The target was Redoxin, from Pseudomonadota.

Target sequence: MRITIVAITLLVATGLTNVTQAALPAPGSTAPDFALKSASGRNIRLSELRGQVVLINFWASWCGPCRQELPLLEKLQERYRSAGFTLLAISIDDDRKNADAMLGKLGVKLAPLYDGDKRVAKRYDVDTMPATLIVDRDGRVRYVHRGFLSGYEQKYEQQVRELLTR

Starting minibinder sequence: MTIKELLELFKEYNPDYYEPSVYKYEVFTDGDYTVYRLWVQFKDDDDKYKYVRSEFYFDKDNNLVDQSEKLLN

Structure prediction before any mutation:
């Protein structure tokens, strides 16, 4: 039961509470840890990737701009994997077969992570797709991108290279 | 832009959607950006209707600079 204090409308909001705000983890914050099953059969835990630059990408098979982005992210991983870069492409599809079918249609051979119950997406406050976070070697979020358009991959590459050379 | 033109814009940047239809849209300003927010109905691989809200951001020079989507029920 909510107590309404309408008479003090100048305080507008419940104040500082960010509990109701849908926002991806802020730059400078520690990326929330998680473990998800990969298409390769391994469980991948973010906190075990310390020492690497990690690009976390939330996508779904129904998401048009996500489908545009995935082939470009695969190329980025191929180029920088040996330099200490890891791509975590997290599908929020309810049925992993939809995610797998879409990657097949795109000719993309990366092994996604599956978040079918959306627990990781909820922890990251993912609202719109795609959502991309670039995490440094210490596990801190450095860049956050919402949406995608052709050309963004150059921005991702510049940011990944910057973090790899630190 | 008309709803027909917005549908063509959507299809240009989202060619993989099956039978998309724009049934509502809004236009508003966000800082220096003009935002076209579209409500789009389409069919998934199981021939079930899906609904997305798609947003297209245009800068002050009228260049498209961002697209994002939110799944609706």
């Amino acid at each position: 039961m909510r107590i309404t204090i309408v008479a003090i409308t100048l305080l507008v909001a419940t104040g500082l509470t960010n509990v109701t705000q849908a926002a991806l983890p802020a730059p400078g914050s520690t990326a929330p840890d998680f473990a998800l099953k990969s298409a390769s059969g391994r469980n991948i835990r973010l906190s075990e990737l310390r020492g690497q630059v990690v690009l976390i990408n939330f996508w779904a098979s129904w998401c048009g701009p996500c489908r545009q982005e995935l082939p470009l992210l695969e190329k980025l991983q191929e180029r920088y994997r040996s330099a200490g870069f890891t791509l975590l492409a997290i599908s929020i599809d309810d049925d992993r077969k939809n995610a797998d079918a879409m990657l097949g249609k795109l000719g993309v051979k990366l092994a996604p992570l599956y978040d079918g119950d959306k627990r990781v997406a909820k922890r990251y406050d993912v609202d719109t797709m795609p959502a991309t976070l670039i995490v440094d070697r210490d596990g801190r979020v450095r860049y956050v991108h919402r949406g995608f358009l052709s050309g963004y991959e150059q921005k991702y590459e510049q940011q990944v290279r910057e973090l790899l050379t630190r | 832009m008309t709803i027909k033109e917005l549908l063509e814009l959507f299809k240009e940047y989202n060619p993989d959607y099956y039978e998309p239809s724009v049934y509502k849209y809004e236009v508003f300003t966000d800082g220096d950006y003009t935002v076209y927010r579209l409500w789009v109905q389409f069919k998934d691989d199981d021939d079930k209707y899906k609904y997305v809200r798609s947003e297209f951001y245009f800068d002050k020079d009228n260049n498209l600079v961002d697209q994002s989507e939110k799944l609706l029920n």

All structures described here, and all gains, losses and neutral effects, were computed rather than measured.

## Step 1: Gln67→Ile

Gln67, on the binder's fourth strand, rested against the target's Pro65 and formed a backbone-to-backbone hydrogen bond with the target's Phe148. With Gln67→Ile, the design was predicted to bind better, and it became the baseline.

Isoleucine kept both contacts and also reached the target's Leu149. A branched hydrocarbon probably suited the space between proline and leucine better than an amide did, and isoleucine also favors strands. Elsewhere, binder Tyr13 gained contact with target Pro65, and binder Tyr13 and Asn14 hydrogen-bonded to target Arg67, which lost its salt bridge to binder Asp16.

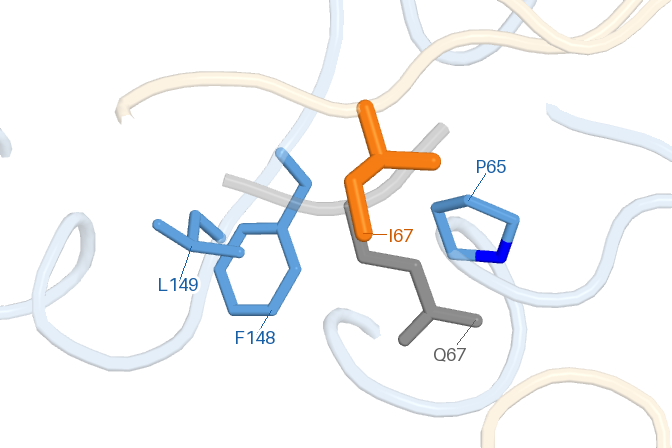
Gln67→Ile beside target Pro65, Phe148 and Leu149, with the old side chain in gray, the new one in orange and target residues in blue. Dashes in these pictures mark polar contacts in a single prediction; the description keeps to bonds found in a majority of the models.

## Step 2: Glu69→Arg

Further along that strand, Glu69 hydrogen-bonded to the backbone of target Gly64, lay against Pro65 and paired its own backbone with that of Met129. Glu69→Arg underperformed in silico by a wide margin and was dropped.

The variant could not be placed reliably on the target, so its contacts were unknown. Gly64 and Pro65 lie at the start of a helix, where exposed backbone NH groups favor a hydrogen-bond acceptor. Arginine, a long, positively charged donor, was plausibly a poor match.

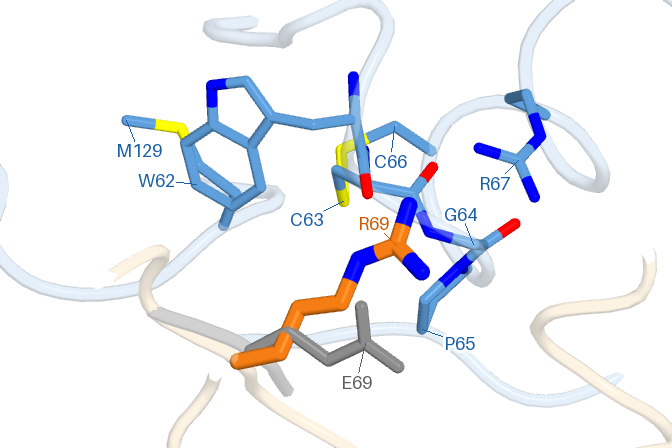
Glu69→Arg laid onto the earlier design's pose, near target Trp62, Gly64, Pro65 and Met129.

## Step 3: Glu26→Asn

Glu26, on the binder's first strand, had no lasting contact with the target. Glu26→Asn was predicted to be harmless but no help, and the baseline stood.

Asparagine also stayed out of the interface, which likely explained the indifference. A hydrogen bond from the backbone of binder Tyr13 to target Arg67 disappeared at no evident cost.

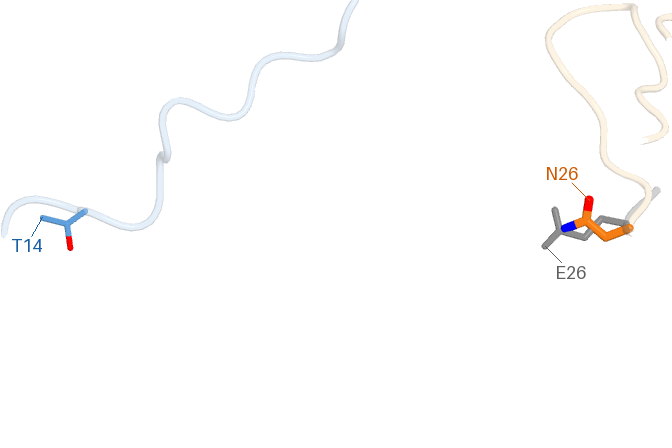
Glu26→Asn, shown with target Thr14.

## Step 4: Ile67→Trp, Glu69→Trp and Leu71→Met

These mutations all fell on the target-facing side of the fourth strand. Ile67 had touched target Pro65, Phe148 and Leu149, Glu69 had met Gly64, Pro65 and Met129, and Leu71 had leaned on Trp62. The combination was predicted to bind far worse and was discarded.

No trustworthy arrangement of the complex emerged. The bulky indole rings may have kept the strand from approaching the target's backbone, although no single mutation could be blamed.

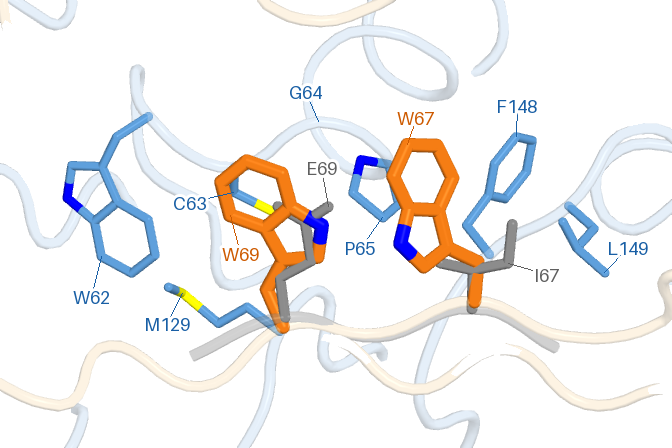
Ile67→Trp and Glu69→Trp, with target Trp62, Gly64, Pro65, Met129, Phe148 and Leu149.

## Step 5: Asp66→Asn

Asp66, also on the fourth strand, sat against target Gly147 and hydrogen-bonded to Tyr152 and the backbone of Phe148. Asp66→Asn outperformed the baseline in silico and replaced it.

Asparagine preserved those interactions, added a hydrogen bond to the backbone of target Arg146 and lay more closely against Tyr152. Its amide can donate as well as accept hydrogen bonds, which probably suited this stretch of exposed backbone. The gain came despite the loss of binder Tyr13's contact with Pro65, Asn14's bond to target Arg67 and a salt bridge from binder Arg53 to target Asp127.

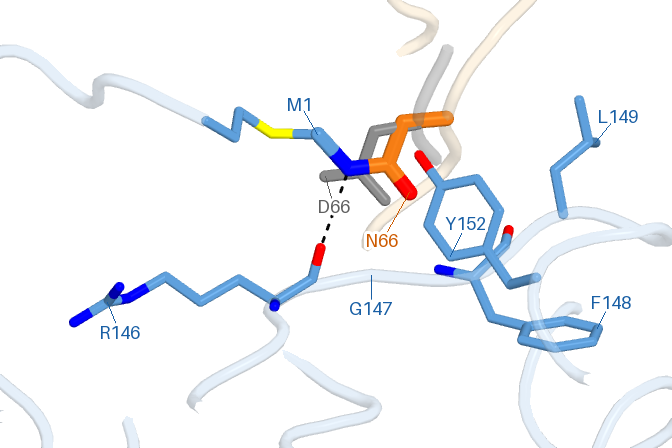
Asp66→Asn beside target Arg146, Gly147, Phe148 and Tyr152.

## Step 6: Glu55→Asp and Glu69→Asp

Both mutations shortened an acidic side chain. Glu55, on the third strand, had no regular partner on the target, whereas Glu69 engaged Gly64, Pro65 and Met129. Together they were predicted to be helpful, and both were carried forward.

Asp55 remained out of contact, and Asp69 reproduced the interactions of glutamate. The contacts therefore did not explain the gain, and neither mutation could be credited alone.

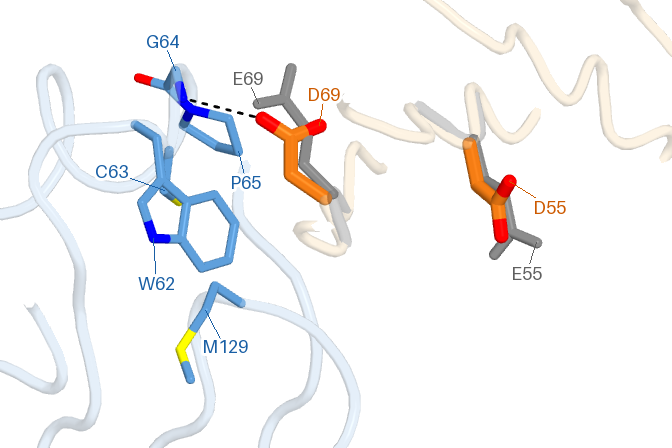
Glu55→Asp and Glu69→Asp, with target Trp62, Gly64, Pro65 and Met129.

## Step 7: Asp69→Gln

Asp69 hydrogen-bonded to the backbone of target Gly64, touched Pro65 and paired with the backbone of Met129. The Asp69→Gln variant was predicted to bind better and became the baseline.

Glutamine made the same contacts, while binder Asn14 lost its bond to Gly64. Glutamate, aspartate and glutamine all offer an oxygen acceptor, so the site apparently did not require a negative charge. A neutral amide may have been less costly to bury, though the contacts themselves showed no advantage.

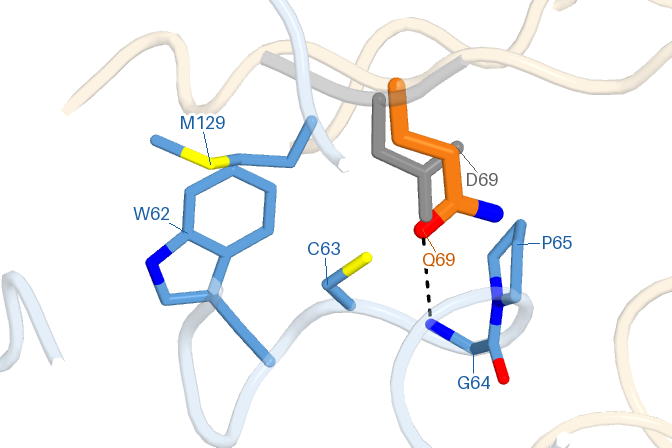
Asp69→Gln near target Trp62, Gly64, Pro65 and Met129.

## Step 8: Leu71→Lys

Leu71, at the end of the fourth strand, lay against target Trp62. Leu71→Lys was predicted to be harmful, so leucine stayed.

Lysine still touched the tryptophan. Its flexible, charged side chain probably covered the indole ring less effectively than leucine's compact, nonpolar one.

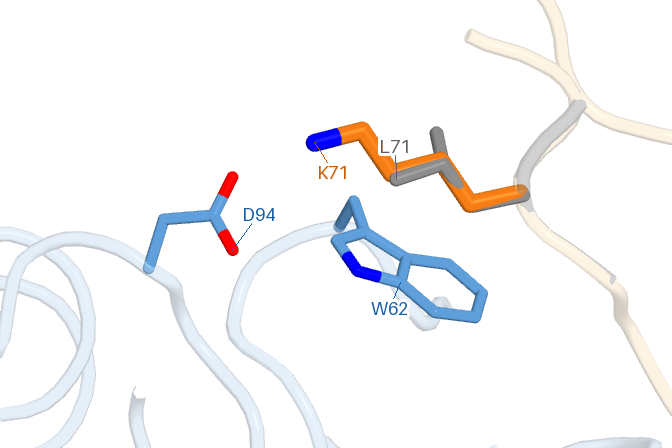
Leu71→Lys with target Trp62 and Asp94.

## Step 9: Tyr13→His

Tyr13, in the binder's first helix, covered target Gly64, Pro65 and Gln68. Tyr13→His underperformed in silico and was not kept.

Histidine traded that packing for a hydrogen bond to Gln68, and binder Asn14 regained its bond to the backbone of Gly64. In this design, the polar contacts apparently did not make up for the lost coverage of the target's helix.

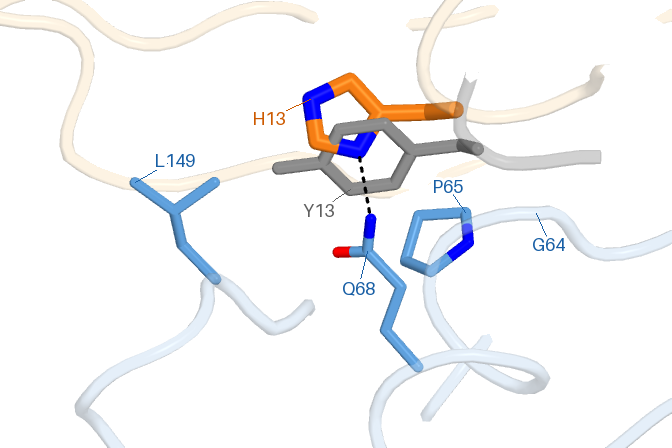
Tyr13→His beside target Gly64, Pro65, Gln68 and Leu149.

## Step 10: Tyr25→Ser

Tyr25 belonged to the first strand and did not engage the target consistently. After Tyr25→Ser, predicted binding was about the same, and the baseline was retained.

Serine made no persistent contact either. Even this large reduction in size seemed to matter little away from the interface.

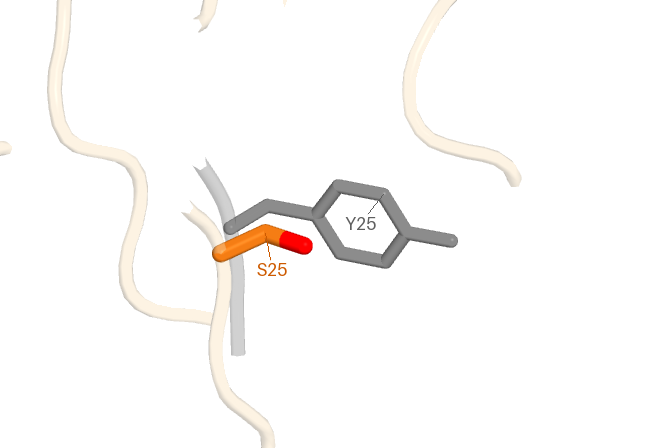
Tyr25→Ser, with no target residue close enough to be drawn.

## Step 11: Tyr17→Phe, Lys50→Tyr and Ser68→Thr

Tyr17, in the loop after the first helix, touched target Trp62 and hydrogen-bonded to its backbone. Lys50, on the third strand, had no stable contact, and Ser68, on the fourth, only grazed target Thr128, Met129 and Gly147. The triple mutant outperformed the baseline in silico, and all three mutations were adopted.

Phe17 gave up the hydrogen bond but lay against both Ser61 and Trp62. Tyr50 also reached Trp62, as did the binder's unchanged Val52, and Thr68 settled against Thr128. Binder Asn14 bonded to the backbone of Gly64, while binder Asp45 lost its salt bridge to target Lys105. A fuller nonpolar enclosure of Trp62 was a plausible reason for the gain, but the individual contributions could not be separated.

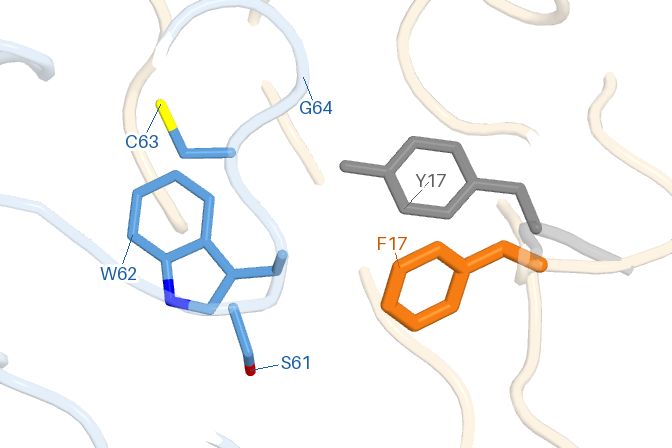
Tyr17→Phe beside target Ser61, Trp62, Cys63 and Gly64.

## Step 12: Val65→Phe

Val65, at the start of the fourth strand, hydrogen-bonded to target Tyr152 through its backbone. Val65→Phe proved neutral in silico and was set aside.

Phenylalanine kept that bond, which likely depended little on the side chain, and added no packing. Binder Tyr13 lost contact with target Leu149, and binder Asn66 lost its hydrogen bond to Tyr152, without an appreciable predicted penalty.

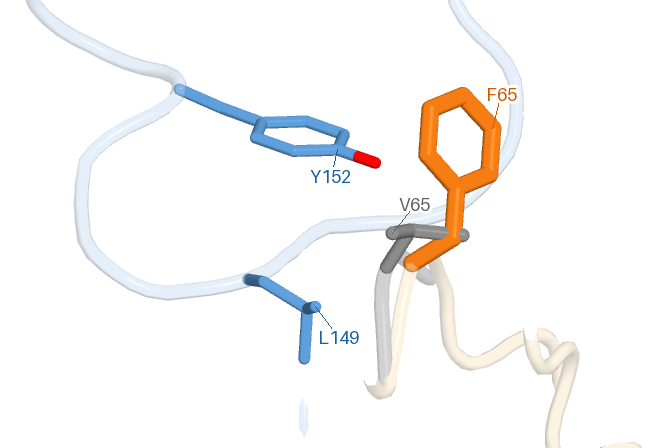
Val65→Phe with target Leu149 and Tyr152.

## Step 13: Tyr13→Leu, Tyr50→Met and Leu71→Val

In the baseline, Tyr13 spanned target Gly64, Pro65, Gln68 and Leu149, while Tyr50 and Leu71 both bordered Trp62. With these three mutations, the design was predicted to bind worse, and none was kept.

Leu13 no longer reached Leu149, although Met50 and Val71 still touched Trp62. Binder Phe17 lost contact with Ser61, and Asn14 exchanged its bonds to the backbone of Trp62 and Gly64 for one to Ser61. The salt bridge from binder Asp45 to target Lys105 returned. The smaller side chains may collectively have loosened the fit, but their separate effects were unknown.

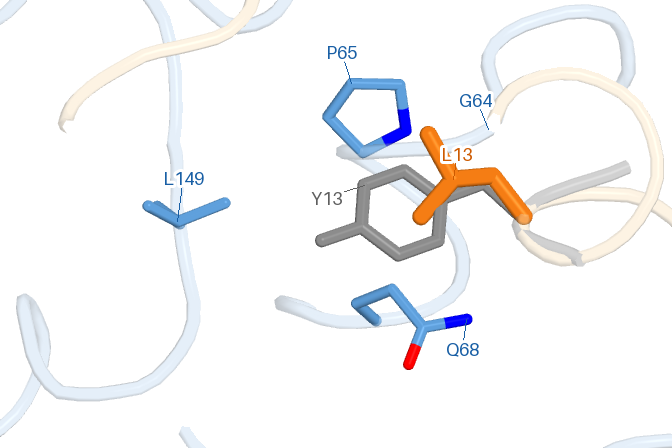
Tyr13→Leu near target Gly64, Pro65, Gln68 and Leu149.

## Step 14: Tyr13→His

Tyr13→His was now tested in the baseline from step 11, where the tyrosine touched target Gly64, Pro65, Gln68 and Leu149. It was predicted to bind about as well as that baseline, which remained in place.

Histidine lay against Gly64 and Gln68 but missed Pro65 and Leu149, and binder Phe42 came into contact with target Trp62. The retained packing, or the stronger modelled enclosure of Trp62, may have offset the loss seen in step 9. The cost of a mutation thus appeared to depend on the rest of the design.

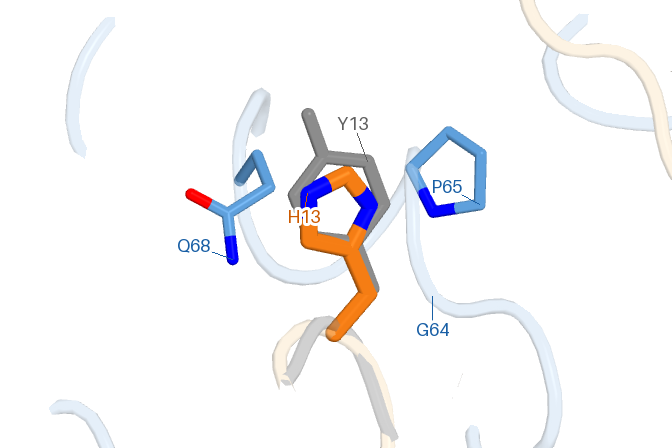
Tyr13→His with target Gly64, Pro65 and Gln68, the old binder laid onto the new pose.

## Step 15: Tyr50→Arg, Asn62→Gly and Leu72→Glu

Tyr50 rested on target Trp62, whereas the binder's loop residues Asn62 and Leu72 had no sustained contact with the target. This set was predicted to be harmful and was rejected.

Arg50 only brushed Trp62, and Gly62 and Glu72 stayed clear of the target. Binder Phe17 lost contact with Ser61, while Asp45 again paired with target Lys105. Poorer coverage of the tryptophan was a likely contributor, though the loop mutations could also have mattered.

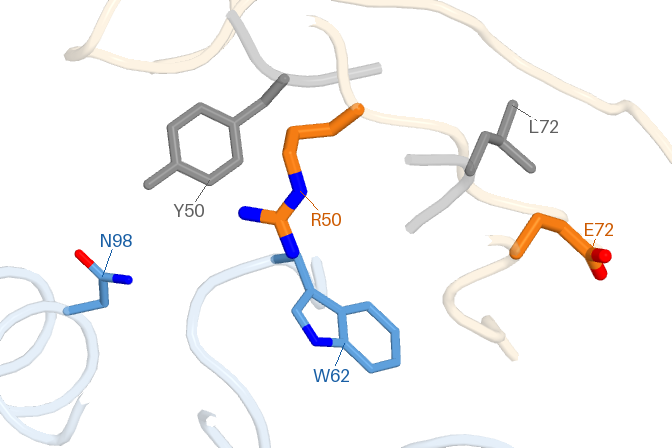
Tyr50→Arg and Leu72→Glu, with target Trp62 and Asn98.

## Step 16: Arg53→Asn

Arg53, on the third strand, made only marginal contact with target Thr128. Arg53→Asn left predicted binding essentially unchanged and was not carried forward.

Asparagine had no consistent partner, and binder Phe42 touched target Trp62. The arginine had apparently contributed little in this baseline.

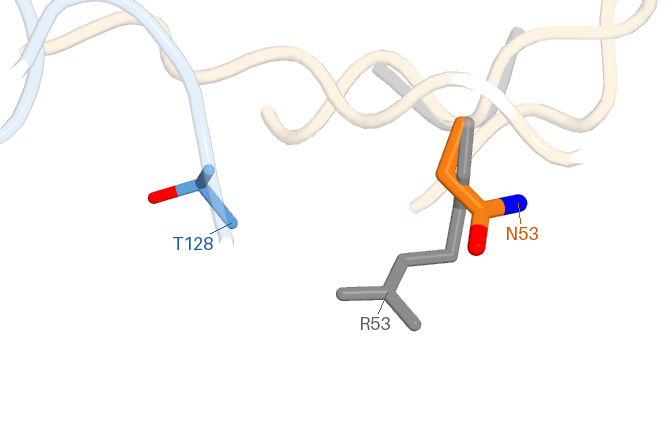
Arg53→Asn near target Thr128.

## Step 17: Glu12→Asp

Glu12, in the first helix, just skimmed target Gln68. In silico, Glu12→Asp neither outperformed nor underperformed the baseline, so glutamate stayed.

The shorter aspartate made no regular contact, suggesting that this touch at the edge of the interface was dispensable.

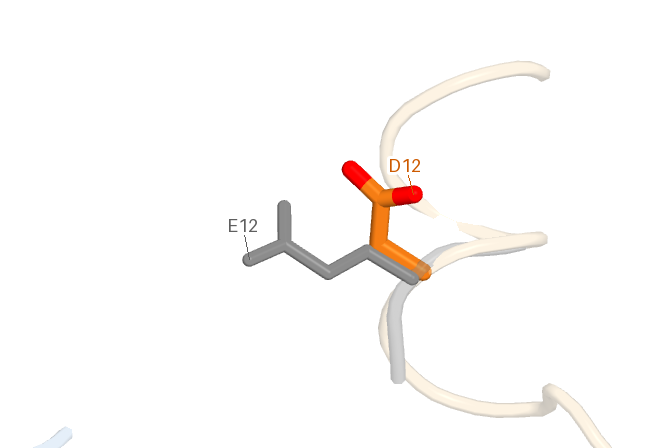
Glu12→Asp, with no target residue near enough to be drawn.

## The resulting design and the target's preferences

The best design was the one from step 11, which had a confidently modelled interface and was predicted to bind far better than the starting minibinder. It carried Tyr17→Phe, Lys50→Tyr, Glu55→Asp, Asp66→Asn, Gln67→Ile, Ser68→Thr and Glu69→Gln.

Final sequence: MTIKELLELFKEYNPDFYEPSVYKYEVFTDGDYTVYRLWVQFKDDDDKYYYVRSDFYFDKDNNLVNITQKLLN

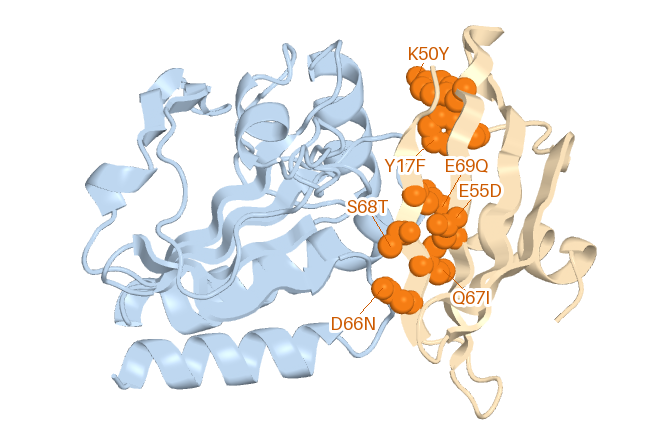
The final complex, with the target in pale blue, the binder in pale orange and the side chains that differ from the start as orange spheres.

The predictions favored a binder whose fourth strand paired with the target's backbone at Phe148 and Met129. Along that strand, they preferred asparagine at 66 to bond with the backbone of target Arg146 and Phe148, isoleucine at 67 to fit between Pro65 and Leu149, and an acceptor at 69 facing Gly64, with glutamine the best of those tried. Binder Thr68 and Lys70 added contacts with target Thr128 and Asp127.

They also favored aromatic and aliphatic side chains around target Trp62, supplied by binder Phe17, Tyr50, Val52 and Leu71. Tyrosine at 13 covered the start of the target's helix and was never bettered, although histidine matched it in one setting. Binder positions 12, 25, 26, 53 and 65 tolerated the substitutions tried.

The predictions argued against arginine at 69 and lysine at 71. With less certainty, because the mutations came in groups, they also disfavored tryptophans at 67 and 69 and smaller or charged replacements around target Trp62.